# A nanobody against a BadM/Rrf2 family transcriptional regulator

This site on a BadM/Rrf2 family transcriptional regulator mixes nonpolar side chains, exposed backbone and charges of both signs. A binder has to cover the greasy parts while compensating any polar groups it takes away from water. Every structure and binding effect described here is a computational prediction, not a measurement.

Target sequence: MPKLFWMSSIQNMRMSEGVEWAVHCCLNLAWTGPDRALTATRLAAYYDLPAAYLNKQLQALARAGIVTSTPGPRGGFRLARPAASITLADLVTAIEGPEPAFRCAEIRRRGPGATAVDDTRCAVDQAMGRAELAWRRELAGQALSDLMATVDRTAPDAPERARRWFAT

Starting nanobody: QVQLVESGGGMVQPGGSLRLSCAASGFTFSDDSSSWVRRAPGKGPEWVSDITGKRGYIWYADSVKGRFTISRDNAKNTLYLQMNSLKPEDTALYYCARHEFIGGERRIHWGQGTQVTVSS

Modelled complex:
């Protein structure tokens, strides 16, 4: 299938692996708090992932005010604010940056069709902008606490397994 | 109509204790997230503590860990904050907040606040 200019923009609408792992890390921080900070090394071991990769994600979350980092042997990461105040939109912005997922491609106009491109560009921008707003709005409506409630229903043993593992 | 009413504030000396209550009315208490937020004079809001979900997962701000304890009594529709070893920097207007997600929409219900003053 040929790539279109909006397919490049649509690739930015994907939830990257970095965002997915940021969500999992935040869930473990929420389940194991308030008593325990978790290191990138321990989180990486739990998921069999490179510690440097997870540390990159955790540092991005720290810069965004989603987690805090404490140095030292009893240090690690904790949630900086309650799970109810952390949305999926916050996590996406922290990991992917604030840039819009859709960017109107700069279409060079040549030949007899140039006026048609000018005449329709506003409608195309509005349509793609509305789709991005709907996507952002859905993510902003879901908090980490909502995911925690879902896990309690669908996988009720998972939080306690995490708490037990991180206690060792 | 959802209402949250805080009580239990007052004046106390450093090292003292207070217990805040937040009674909910106008709806059946759910196990969604409930928080204590404080606003000191001339400062923005600061999250103090949260209890979330039916299992009661707890969060504390670093500034209050070990001194404050959040709890919830679902049968009484009441949220509590036990505040021990109080310091002058704990002086603030304390609000309870209720977070819910209904019909794809997040809503936050706030109480009117109760004043806590810690001074010699």
């Amino acid at each position: 299938m040929p790539k279109l200019f909006w397919m490049s923009s649509i690739q930015n609408m994907r939830m990257s692996e970095g965002v997915e792992w940021a969500v999992h890390c935040c869930l473990n921080l929420a389940w194991t708090g308030p008593d325990r900070a978790l290191t990138a090394t321990r989180l990486a071991a739990y998921y069999d992932l490179p510690a440097a990769y997870l540390n990159k994600q955790l540092q991005a979350l720290a810069r965004a005010g989603i987690v805090t980092s404490t140095p030292g042997p009893r240090g690690g990461f904790r949630l900086a604010r309650p799970a109810a105040s952390i949305t999926l939109a916050d996590l996406v912005t922290a990991i992917e940056g604030p840039e819009p997922a859709f960017r109107c491609a700069e279409i060079r106009r040549r030949g007899p069709g140039a006026t048609a491109v000018d005449d329709t560009r506003c409608a195309v921008d509005q349509a793609m902008g509305r789709a991005e707003l709907a996507w952002r709005r859905e993510l902003a409506g879901q908090a980490l606490s909502d995911l925690m409630a879902t896990v309690d229903r669908t996988a009720p043993d998972a939080p306690e397994r995490a708490r037990r593992w991180f206690a060792t | 109509q959802v209402q949250l009413v805080e009580s239990g504030g007052g004046m106390v000396q450093p090292g003292g204790s207070l217990r805040l209550s937040c009674a909910a009315s106008g709806f059946t208490f759910s196990d969604d997230s409930s928080s204590w937020v404080r606003r000191a004079p001339g400062k923005g809001p600061e999250w103090v503590s949260d209890i979330t979900g039916k299992r009661g997962y707890i969060w504390y701000a670093d500034s209050v860990k070990g001194r404050f304890t959040i709890s919830r009594d679902n049968a009484k529709n009441t949220l509590y904050l036990q505040m021990n070893s109080l310091k002058p920097e704990d002086t603030a207007l304390y609000y309870c907040a209720r977070h819910e997600f209904i019909g794809g929409e997040r809503r936050i219900h706030w109480g009117q606040g109760t004043q806590v003053t810690v001074s010699s």

Residues are numbered sequentially along each chain, with no antibody numbering scheme.

## 1. W59E

The binder's Trp59, in CDR2, lies along target residues Leu79 to Pro82 and hydrogen-bonds to the Leu79 backbone. With glutamate here, the nanobody is predicted to be a far weaker binder than the start. It can no longer be placed reliably, probably because a carboxylate supplies neither the indole's broad face nor its hydrogen-bond donor.

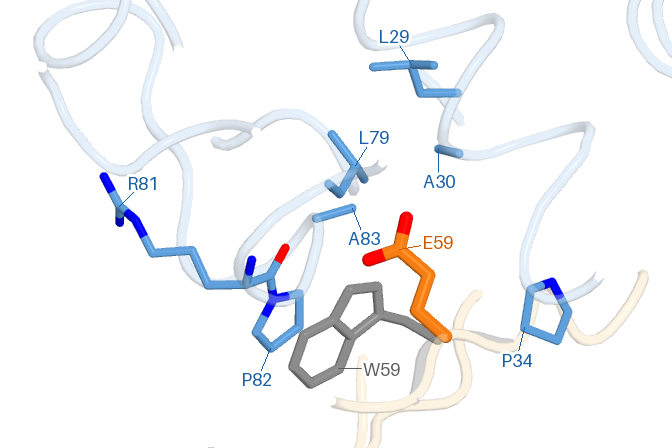
W59E is laid onto the earlier pose, with the old side chain gray, the new one orange and target residues, including Leu79, Arg81 and Pro82, blue. Only one of the repeated predictions is pictured each time, with dashes for its possible hydrogen bonds; the discussion ignores those that don't recur across predictions.

## 2. R55S

Arg55 in the binder's CDR2 forms a salt bridge with target Asp152 and a hydrogen bond to the Pro156 backbone. Of the start and the serine variant, the better predicted binder is the variant, which becomes the current lead. Ser55 keeps only a hydrogen bond to Asp152. A short side chain may cost less to immobilize, but the contacts alone do not explain the gain.

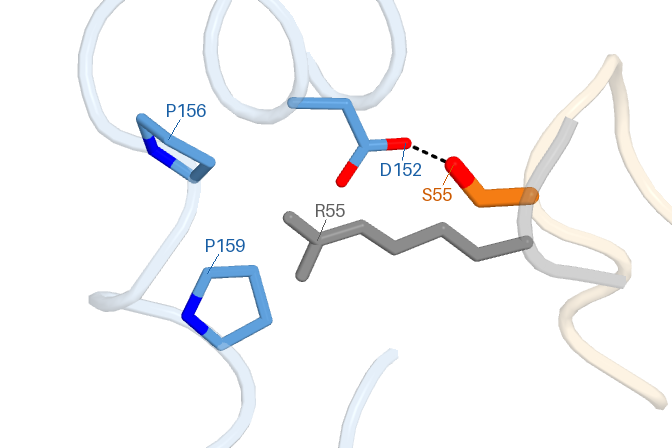
R55S is shown beside target Asp152, Pro156 and Pro159.

## 3. D32G, S34T and S55R

The binder's Asp32 and Ser34, in CDR1, make no steady target contact, while its Ser55 bonds to target Asp152. With all three replaced, computed affinity increases, and this becomes the current lead.

Arg55 regains its earlier contacts, and binder Lys65 now rests against target Arg78. Only Gly32 and Thr34 distinguish this design from the start, so the advantage over it belongs to one or both. Neither engages the target, which suggests an effect on loop shape.

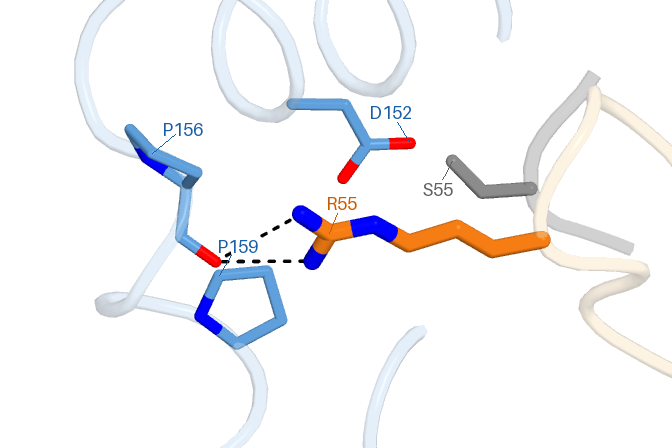
S55R is shown with target Asp152, Pro156 and Pro159.

## 4. S33I

Ser33 in the binder's CDR1 just grazes target Ala84 and Ser145. With isoleucine here, the target is expected to find the nanobody a far looser partner than the current lead. No dependable binding mode emerges, perhaps because there is no room for a bulky, branched side chain.

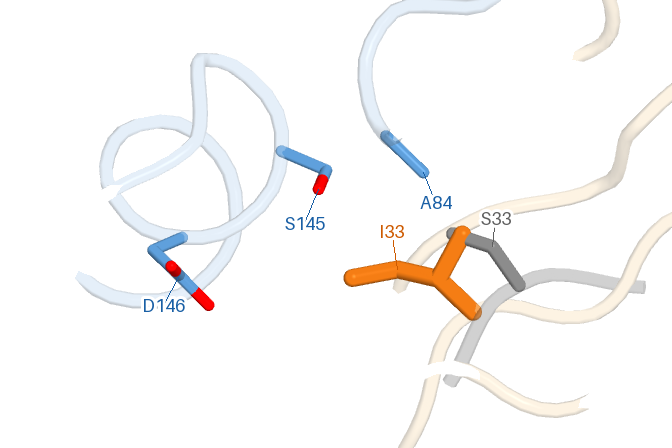
S33I is shown near target Ala84, Ser145 and Asp146.

## 5. D50V

The binder's Asp50, in CDR2, sits against target Pro82. The predicted effect of valine is strongly unfavorable, and the complex becomes uncertain. A nonpolar group might seem to suit a proline ring, so the aspartate may do something more, such as organizing neighboring binder side chains.

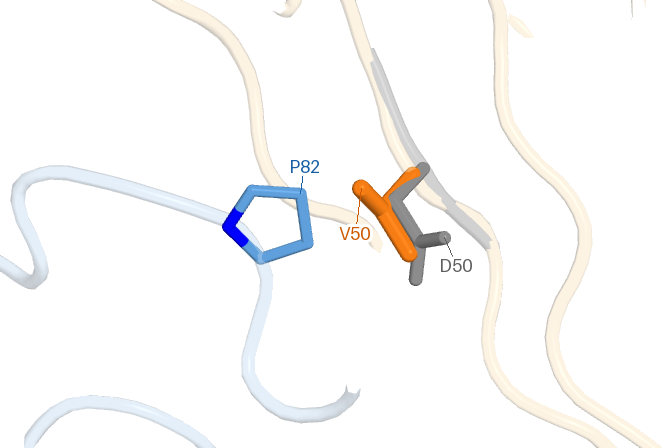
D50V is laid onto the earlier pose beside target Pro82.

## 6. F101K

Phe101 in the binder's CDR3 contacts target Thr87, Gly141 and Ala143 in the current lead. The lysine variant is modelled as the stronger binder and is carried forward. Lys101 stays against Gly141 and hydrogen-bonds to its backbone. Exposed backbone near the target's acidic Asp146 plausibly suits a cationic donor better than a phenyl ring.

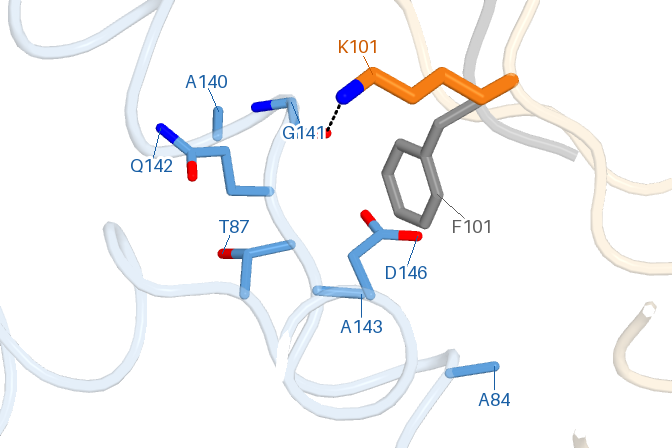
F101K is shown among target Thr87, Gly141, Ala143 and Asp146.

## 7. D50I, W59M and H99V

On the binder, Asp50 touches target Pro82, Trp59 covers target Leu79 to Pro82, and His99 in CDR3 meets target Ala84. Between the current lead and this variant, the prediction favors the lead by a wide margin. The variant has no trustworthy placement. The loss echoes the earlier replacements at 50 and 59, but cannot be assigned to any one change.

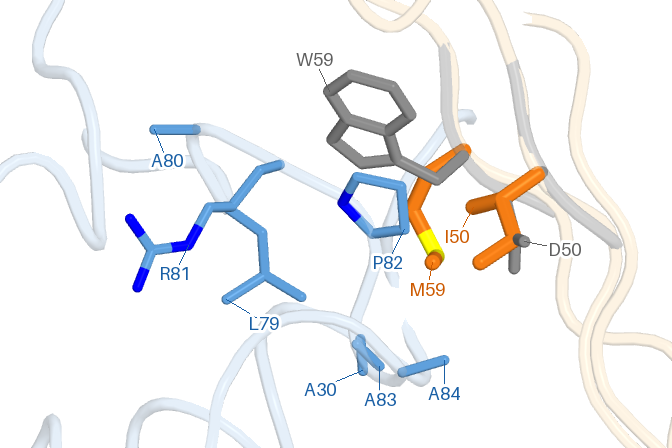
W59M and D50I are laid onto the earlier pose along target Leu79 to Ala84.

## 8. K54P

Lys54 in the binder's CDR2 has no lasting contact with the target. On replacement with proline, predicted affinity holds, and the current lead stays. Proline makes no steady contact either, and the loop apparently tolerates its restricted backbone.

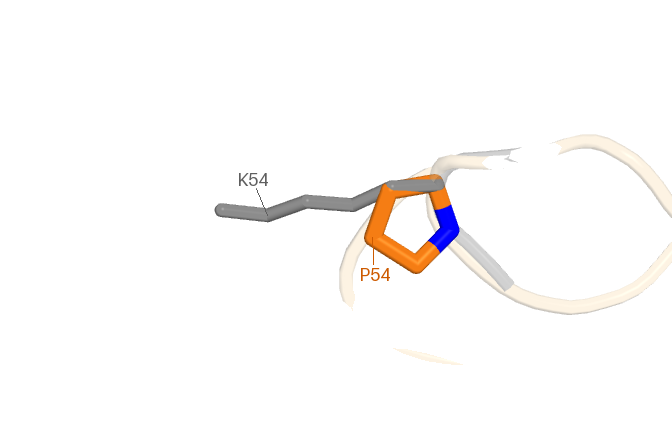
K54P is shown with no target residue close enough to draw.

## 9. D50I, I58W and H99F

The binder's Asp50, Ile58 (CDR2) and His99 touch target Pro82, Pro34 and Ala84, respectively. Given these replacements, the nanobody is expected to be a far looser partner. Its position on the target is unresolved. The larger rings may crowd the interface, although losing Asp50 could be enough, judging from D50V.

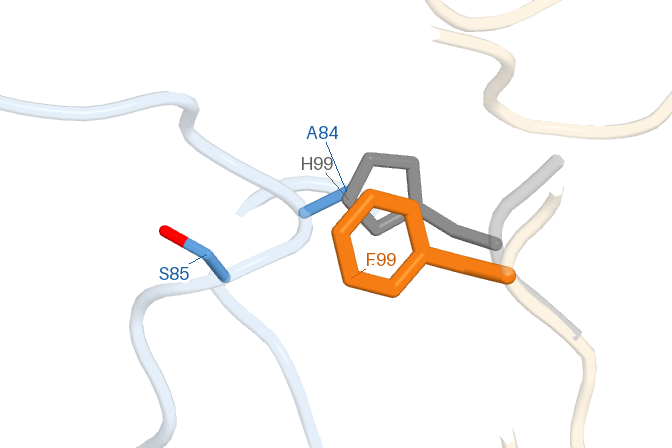
H99F is shown beside target Ala84 and Ser85.

## 10. G103N

Gly103 in the binder's CDR3 does not consistently touch the target. The computed effect of asparagine is neutral, and it is not kept. Asn103 finds no steady target partner and probably faces solvent.

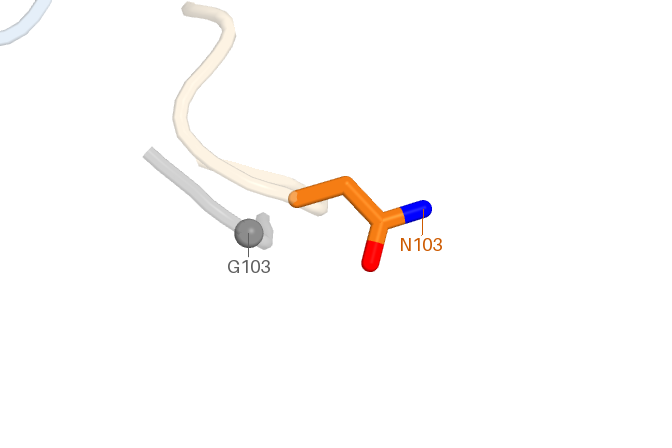
G103N is shown with no target residue in drawing range.

## 11. Y57L

The binder's Tyr57, in CDR2, nestles among target Trp31, Met148, Asp152 and Pro159 and hydrogen-bonds to Asp152. The leucine variant is predicted to bind more weakly than the current lead.

Leu57 reaches only Trp31. Binder Ile58 and Tyr60 also leave target Pro34, while binder Arg55 shifts its packing from target Pro156 to Pro159. Hydrophobicity alone seems insufficient without tyrosine's reach and hydroxyl.

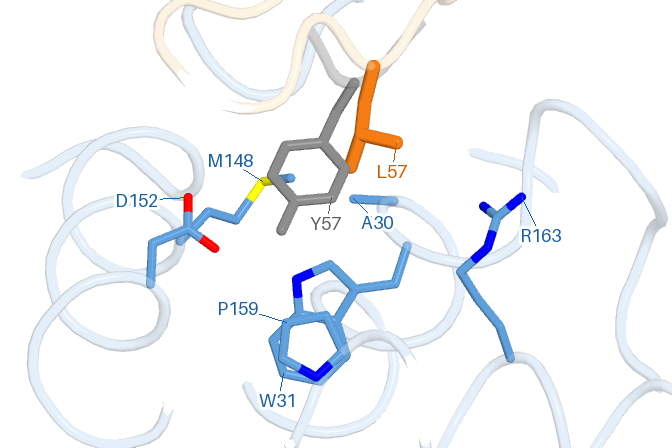
Y57L is shown with target Trp31, Met148, Asp152 and Pro159.

## 12. G56A

Gly56 in the binder's CDR2 makes no persistent target contact. Of the current lead and the alanine variant, neither is the clearly better predicted binder, so glycine stays. Ala56 adds no contact, and binder Arg55 stops leaning on target Pro156, suggesting that this contact matters little.

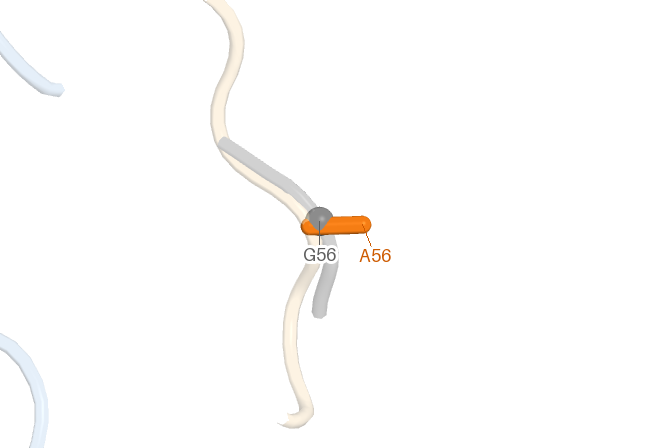
G56A is shown with no target residue near enough to include.

## 13. K101R

The binder's Lys101 touches target Gly141 and bonds to its backbone. With arginine, modelled affinity is essentially unchanged, and lysine is retained. Arg101 keeps the hydrogen bond and adds salt bridges to target Glu138 and Asp146. The cost of desolvating these charges may cancel their attraction.

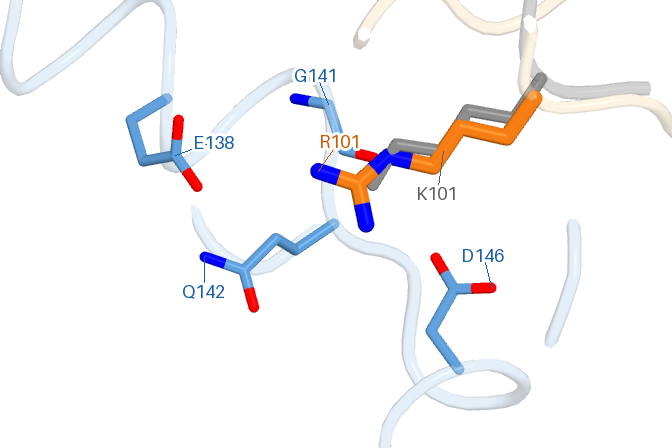
K101R is shown with target Glu138, Gly141 and Asp146.

## 14. R55N

The binder's Arg55 pairs with target Asp152 and bonds to the Pro156 backbone. With asparagine there, the target is expected to find an equally tight partner, and the current lead stands. Asn55 simply hydrogen-bonds to Asp152, as serine did, so a neutral donor appears sufficient.

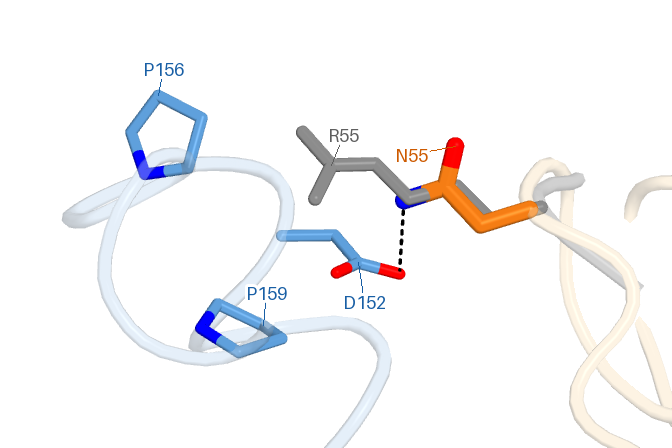
R55N is shown beside target Asp152, Pro156 and Pro159.

## 15. Y57K

The binder's Tyr57 spans target Trp31, Met148 and Pro159 while bonding to Asp152. The predicted effect of lysine is severely unfavorable, leaving no reliable model of the complex. Like leucine, lysine lacks the ring, and it may fare worse because it also brings a charge into largely nonpolar surroundings.

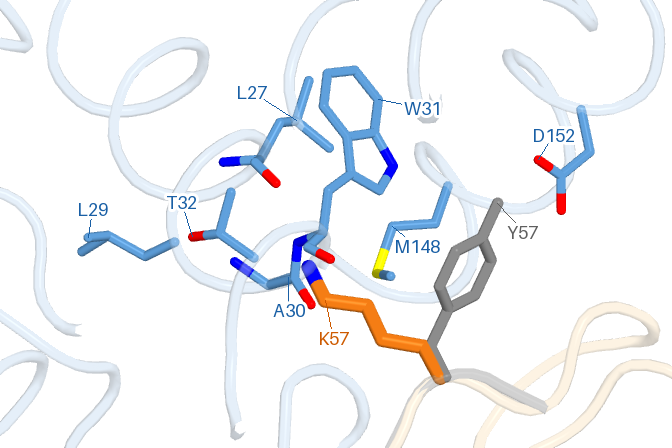
Y57K is laid onto the earlier pose near target Trp31, Met148 and Asp152.

## What this target wants from a binder

The best design is variant 6, carrying D32G, S34T and F101K. It is predicted to bind far better than the start, with a confidently modelled interface.

Final sequence: QVQLVESGGGMVQPGGSLRLSCAASGFTFSDGSTSWVRRAPGKGPEWVSDITGKRGYIWYADSVKGRFTISRDNAKNTLYLQMNSLKPEDTALYYCARHEKIGGERRIHWGQGTQVTVSS

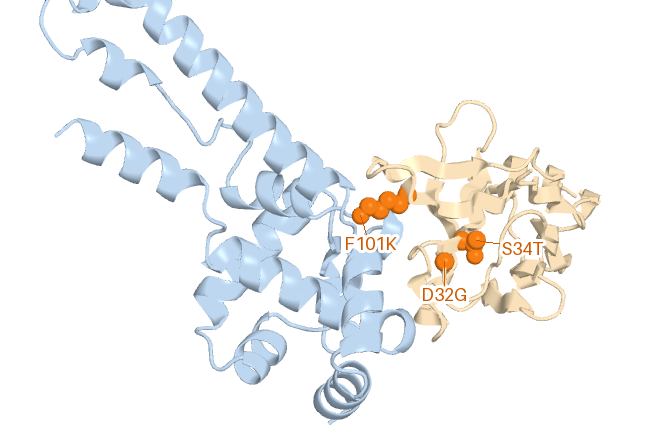
The final complex is shown with the target pale blue, the binder pale orange and the side chains that differ from the start as orange spheres.

The predictions favor an aromatic core in the binder's CDR2, with Trp59 along target Leu79 to Pro82 and Tyr57 among target Trp31, Met148 and Asp152. They also favor keeping the binder's Asp50 and its small Ser33, with Gly32 and Thr34 as a pair. Binder Ile58 and His99 are never varied alone, so their requirements remain open.

Around that core, binder position 55 is well served by a hydrogen-bond donor for target Asp152, and position 101 by lysine or arginine reaching the target's Gly141 backbone. Extra salt bridges bring no evident predicted gain, nor do the replacements tried at binder positions 54, 56 and 103. The models argue against trading either core aromatic for a charged residue, shortening Tyr57 to leucine, or putting a branched hydrophobic side chain at 33 or 50.